# Designing a minibinder against an IrrE N-terminal-like domain

A tyrosine sits in a short loop between two strands of our target, the IrrE N-terminal-like domain-containing protein from Bombilactobacillus bombi. The surface around it mixes hydrophobic side chains with acidic ones. None of the binders here has been made or tested, so every structure and outcome is a computed prediction.

The target sequence: MLKKNKINEVKALPDKVDELVSKYKTNDPIKLIKYLDCGLFYDFLGYDTLGITAFTYGESTVIISNVLSEPEQQFVAAHELGHVVSGVKESTKFLRRNNFGLNIPKLEADANRFAFKLLMYNLDKDEPIMKYKILDYYDLPYSMERFMEPQSIMY

The starting design, an 88-residue minibinder: EEEEEEDDEEDEEEFEKAIRDLLSQLGGPSPEEEERIVRIMVKILKFLKSKGPVTPETVKKDVLLEVFETIYDDEPFRLKLAAKRKQK

Here is the predicted structure of the unmutated complex.
């Protein structure tokens, strides 16, 4: 059943948000992880690690830090779901260190863009103040705005 | 009430033993880090068992190492481990 039919064609991650929400009728990343039949656990990952996606034997397992608030866990879940659906080569595992610095890998940047598109799916992205309210809610640095703009305003 | 998943406890112990054997060969984690690694790896392996192909009897060292490197593929940790081996 998990023969990768739903994700064997690599699409841009923003397009996968529309696909998931249309299919499962929710933008809740926790529900989506469960609907995709992934493992989902909460545990202490050390203070530097916010989430992990493990890919082994064709199965994905998501582990979210249990020291985070519920809004923070929602963002981490959305970010890790981006890794689950990205079509990244299955022999490589990526430990998530949510690095908000200037130079992050493209794979991490794409997962951040995926997360914001998913979480903001039903929100009015045209209001300039809305982005900062969202970042405040998820307790994220305002520099993360750079991951919200290209898809929500690019026309 | 008493039809609990007793098999899970047995599997957990056997997975834990295999993981600790691996970690002893790597020689890296502190006792505190080891307990966290073991706990997380057991959760992943039990999930894989629920999907079919992994049991405590069939799990290979390659799989254990792959899972370990997923949760500890951290640049500072890898550099620290490499430095310890070169110091000798």

The binder lays its second helix across the target's strands, while the following loop and third helix reach target Y57, A54 and I52. Each trial makes a substitution in the best design so far and is compared with it.

Trial 1. E66D shortens an acidic side chain in helix 3 that only grazes target F55, T56 and S91. Predicted binding is about the same, and E66 stays. The aspartate makes no lasting contact, and binder K43 loses its hydrogen bond to the target Y42 backbone. Neither interaction seems to matter much.

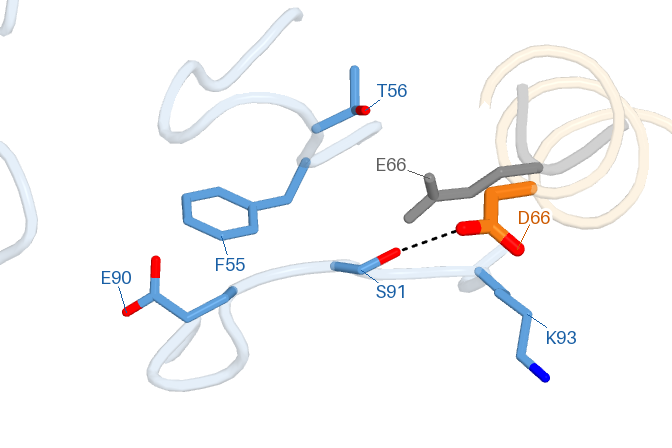
E66D near target F55, T56 and S91, with the old side chain in gray, the new one in orange and target residues in blue. Here and below, any dashes link polar atoms that lie close in one sampled model; the description keeps to bonds found in a majority of the models.

Trial 2. L48K puts a charge in helix 2, where leucine rests against target T56 and E59. The result is a poorer predicted binder. Lysine keeps those neighbors and hydrogen bonds to both, but binder T70 leaves target A54. The new bonds may not repay the cost of fitting a long, charged side chain here.

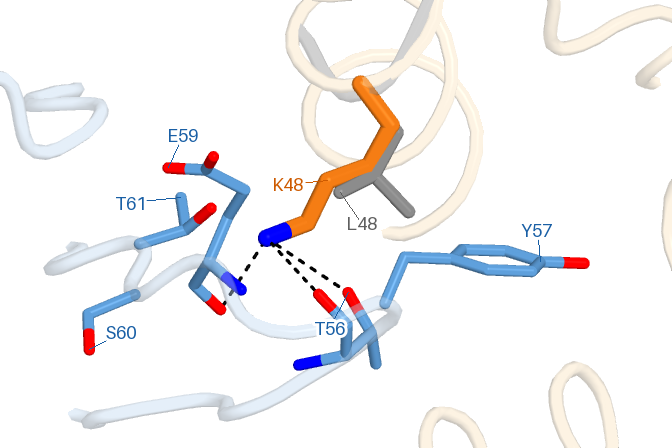
L48K beside target T56, Y57 and E59.

Trial 3. D74Q removes a charge from a binder loop position with no regular target contact. The prediction is essentially unchanged, so D74 remains. The binder shifts on the target, but glutamine finds no steady partner either.

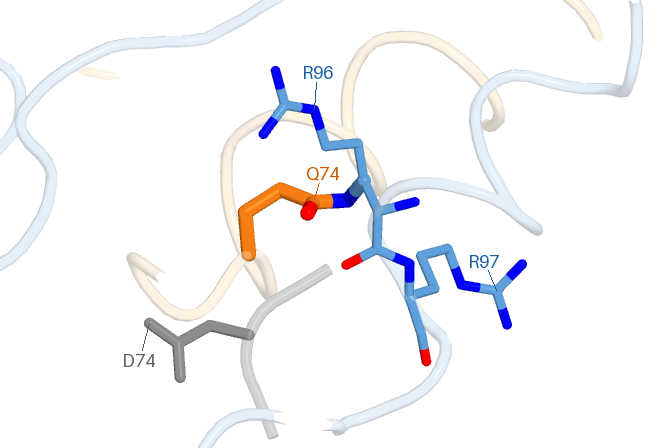
D74Q with target R96 and R97.

Trial 4. K51I replaces a helix 2 lysine that forms a salt bridge with target D37 and lies against E59. This design is a poorer predicted binder. Isoleucine still touches E59 but cannot pair with D37, and the lost salt bridge is the likely cost.

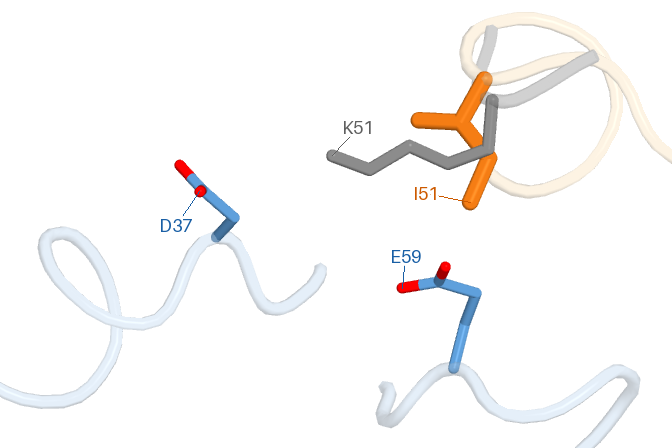
K51I with target D37 and E59.

Trial 5. L48F swaps the leucine against target T56 and E59 for an aromatic ring. It makes a poorer predicted binder. The ring additionally reaches target Y57, while binder R36 loses target G46 and binder I71 loses target I52. Extra bulk here may lever other parts of the interface apart.

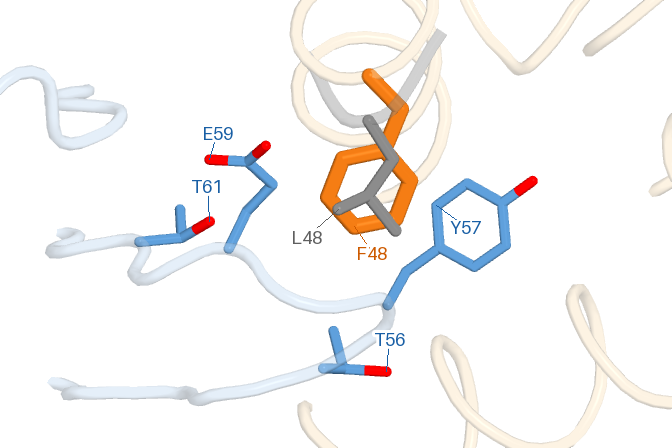
L48F among target T56, Y57, E59 and T61.

Trial 6. V63L enlarges a helix 3 side chain that leans on target Y57. Predicted binding holds level, and valine is retained. Leucine meets the same tyrosine, while binder I71 slips off target I52. The added carbon appears to buy nothing.

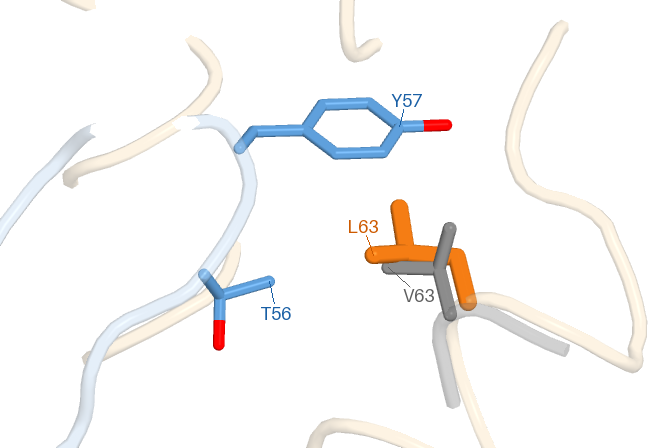
V63L next to target T56 and Y57.

Trial 7. P53R changes a proline in the loop after helix 2, where it contacts target Y57. The design is a better predicted binder and becomes the best design so far. Arginine lies along target E59 and forms a salt bridge with it, a plausible source of the gain on this acidic edge. Binder F47 also reaches E59 and binder E66 hydrogen bonds to Y57, although binder R39, K43 and I44 give up some contact.

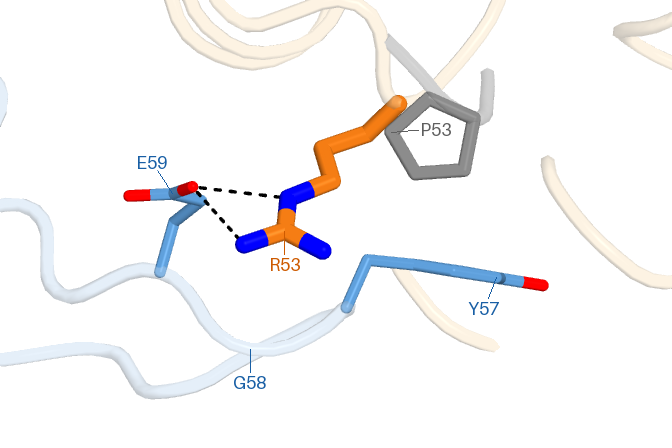
P53R with target Y57, G58 and E59.

Trial 8. R36F alters a helix 2 arginine that stretches over target F44, L45 and G46. Out comes a poorer predicted binder. Phenylalanine holds only L45, and new contacts from binder R39, I40 and K43 apparently do not compensate. A rigid ring may follow this target loop less well than a flexible chain.

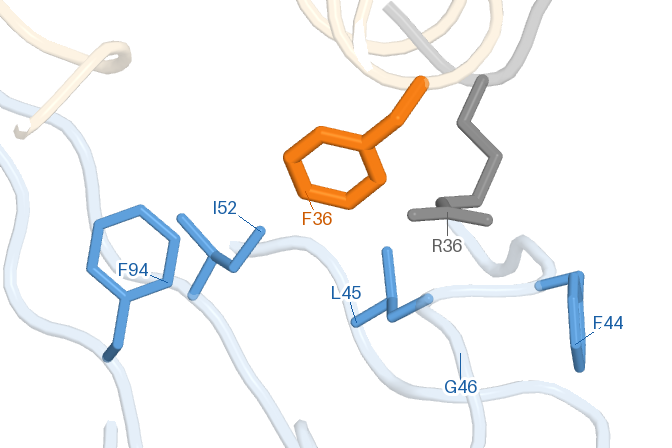
R36F by target F44, L45 and G46.

Trial 9. V63P puts proline in place of the helix 3 valine touching target Y57. There is little change in predicted binding, and V63 stays. Proline has no steady target contact and binder E66 also leaves Y57, but binder R53 and V54 now meet the tyrosine. These neighbors may cover for the loss.

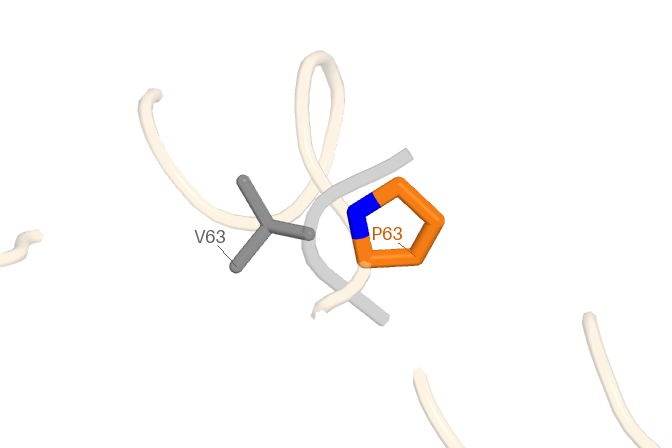
V63P, with the old binder laid onto the new pose and no target residue close enough to draw.

Trial 10. L48P replaces the helix 2 leucine, which by now sits against target Y57 and E59. This is a better predicted binder, and it is carried forward with R53. Proline touches only E59. Binder R39 and K43 settle against target D43 and binder I44 meets A54, while binder F47 leaves F41 and E66 leaves Y57. Proline usually strains a helix, but given the lysine and phenylalanine results, a compact residue here may let the helix seat better.

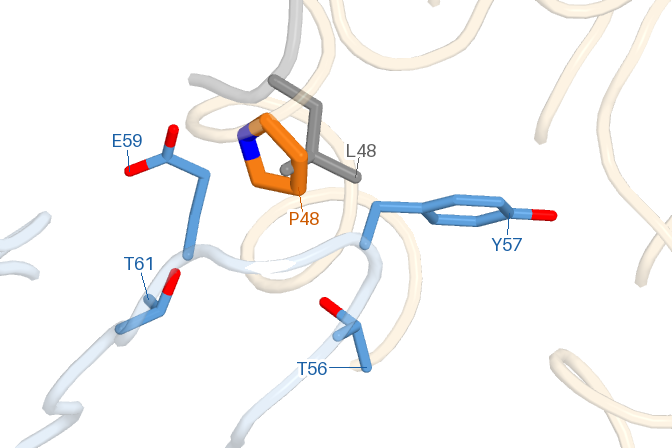
L48P with target T56, Y57, E59 and T61.

Trial 11. F47H changes the helix 2 ring that covers target D37, C38, G39 and E59. The two designs are comparable predicted binders, and F47 is kept. Histidine covers the same residues and adds a hydrogen bond to the D37 backbone. A flat shape may count for more here than hydrophobicity.

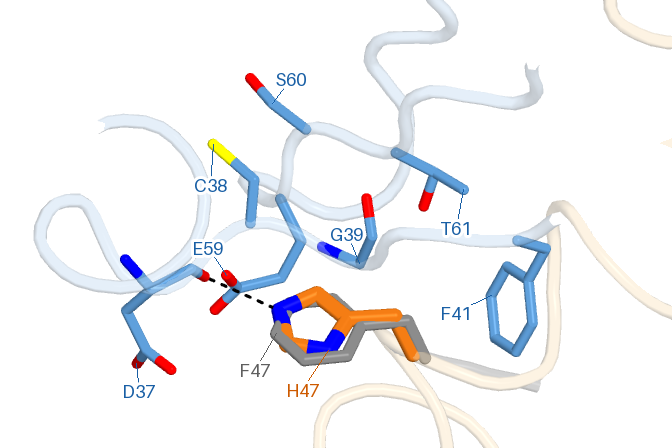
F47H over target D37, C38, G39 and E59.

Trial 12. I71V trims the helix 3 side chain in contact with target I52. Predicted binding hardly moves, so isoleucine remains. Valine misses I52 and just brushes target K93, and binder T70 loses target T92. This end of the interface seems to contribute little.

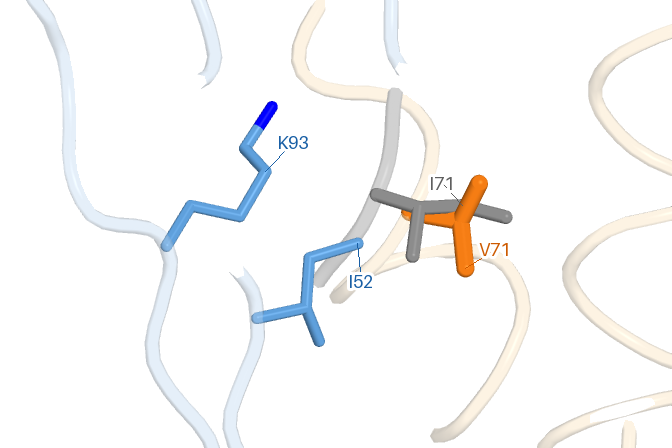
I71V with target I52 and K93.

Trial 13. K51H replaces the lysine that pairs with target D37 and touches E59. The result is a far poorer predicted binder. Histidine loses both and instead hydrogen bonds to the target Y57 backbone. Contacts rearrange along the helix, with binder K43, K46 and F47 leaving target D43, F41 and D37, respectively. Shorter and mostly uncharged, histidine probably fails, as isoleucine does, to supply the anchoring salt bridge.

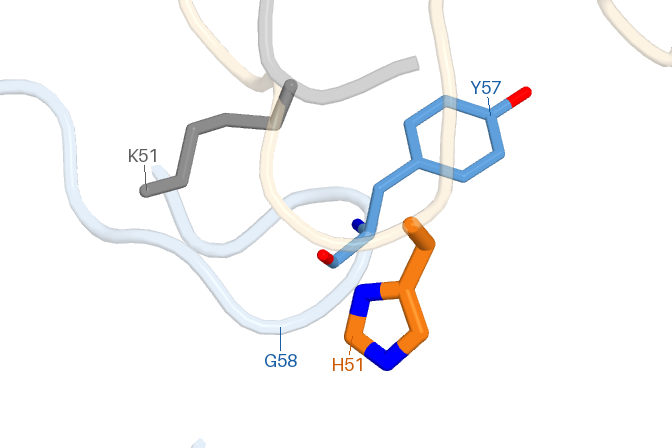
K51H near target Y57 and G58, with the old binder laid onto the new pose.

Trial 14. R36M removes the charge from the arginine spanning target F44, L45 and G46, which now also hydrogen bonds to the L45 backbone. Predicted binding is much the same, and R36 stays. Methionine keeps F44 and L45 without the hydrogen bond. Since phenylalanine loses F44 and fares worse, a long, flexible chain looks more important than charge.

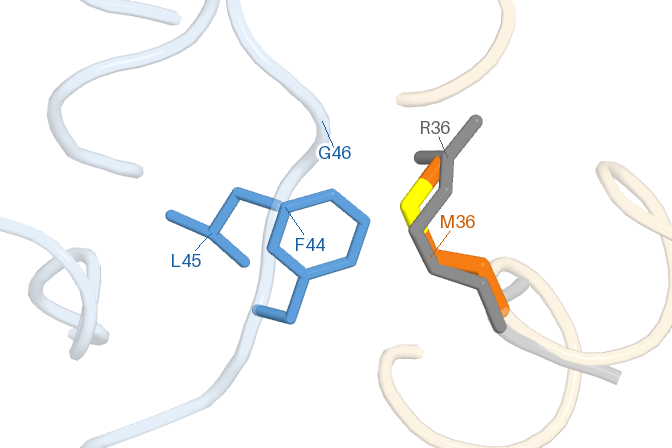
R36M against target F44, L45 and G46.

Trial 15. Y72K changes a binder loop tyrosine that has no consistent target contact. The design is a poorer predicted binder. Lysine finds no partner either, but the binder repositions: its T70 leaves target S91 and T92, while its L45 and L79 reach target Y57 and L50. The contacts at position 72 do not explain the decline.

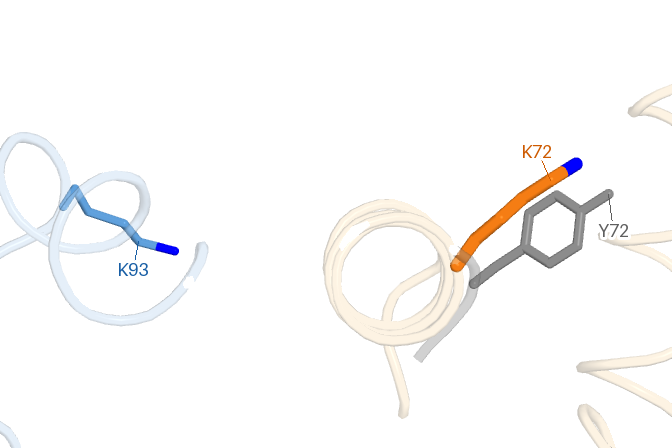
Y72K near target K93.

Trial 16. F47K exchanges the ring over target D37, C38, G39 and E59 for a flexible, charged chain. This gives a poorer predicted binder. Lysine keeps E59 and hydrogen bonds to target T56, but abandons D37 through G39. Binder K51 gains polar contacts, while binder R36, K46 and P48 lose packing. Because histidine is tolerated, the missing ring is the likely problem.

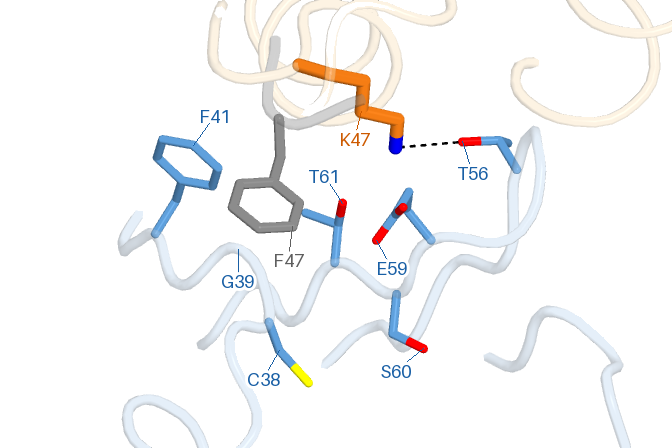
F47K with target C38, G39, T56 and E59.

The best design overall carries L48P/P53R. It is a better predicted binder than the start, and its interface is modelled with confidence.

The final sequence: EEEEEEDDEEDEEEFEKAIRDLLSQLGGPSPEEEERIVRIMVKILKFPKSKGRVTPETVKKDVLLEVFETIYDDEPFRLKLAAKRKQK

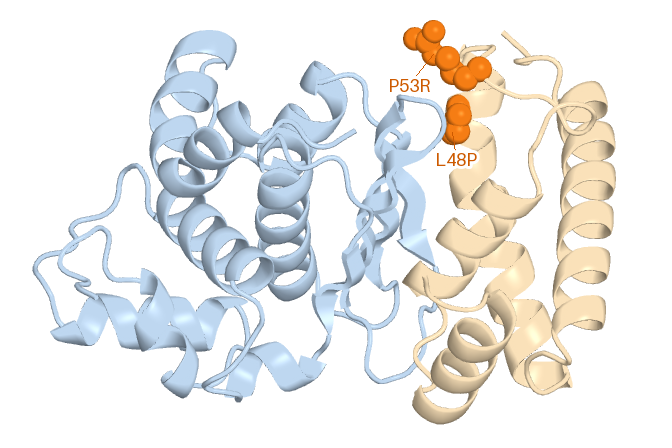
The final complex, with the target in pale blue, the binder in pale orange and the side chains that differ from the start as orange spheres.

So what does this target want? The predictions favor positive charges facing its acidic residues, above all binder K51 at target D37 and binder R53 at target E59. They also favor a flat ring at binder position 47 over target D37 through G39, a compact proline at 48, and a long, flexible side chain at 36 along target F44 and L45. In the final model, binder R39 and K43 pair with target D43, binder I40 and I44 meet target L45, A54 and I63, and binder V54 and V59 lean on Y57, though no trial varies these positions.

Binder positions 63, 66, 71 and 74 tolerate the substitutions tried. The predictions argue against losing the lysine at 51, placing a larger side chain at 48 or putting phenylalanine at 36. Positive charge is no general remedy on this acidic surface either: lysine gives a poorer predicted binder at 47, at 48 and even at 72, which has no steady contact with the target.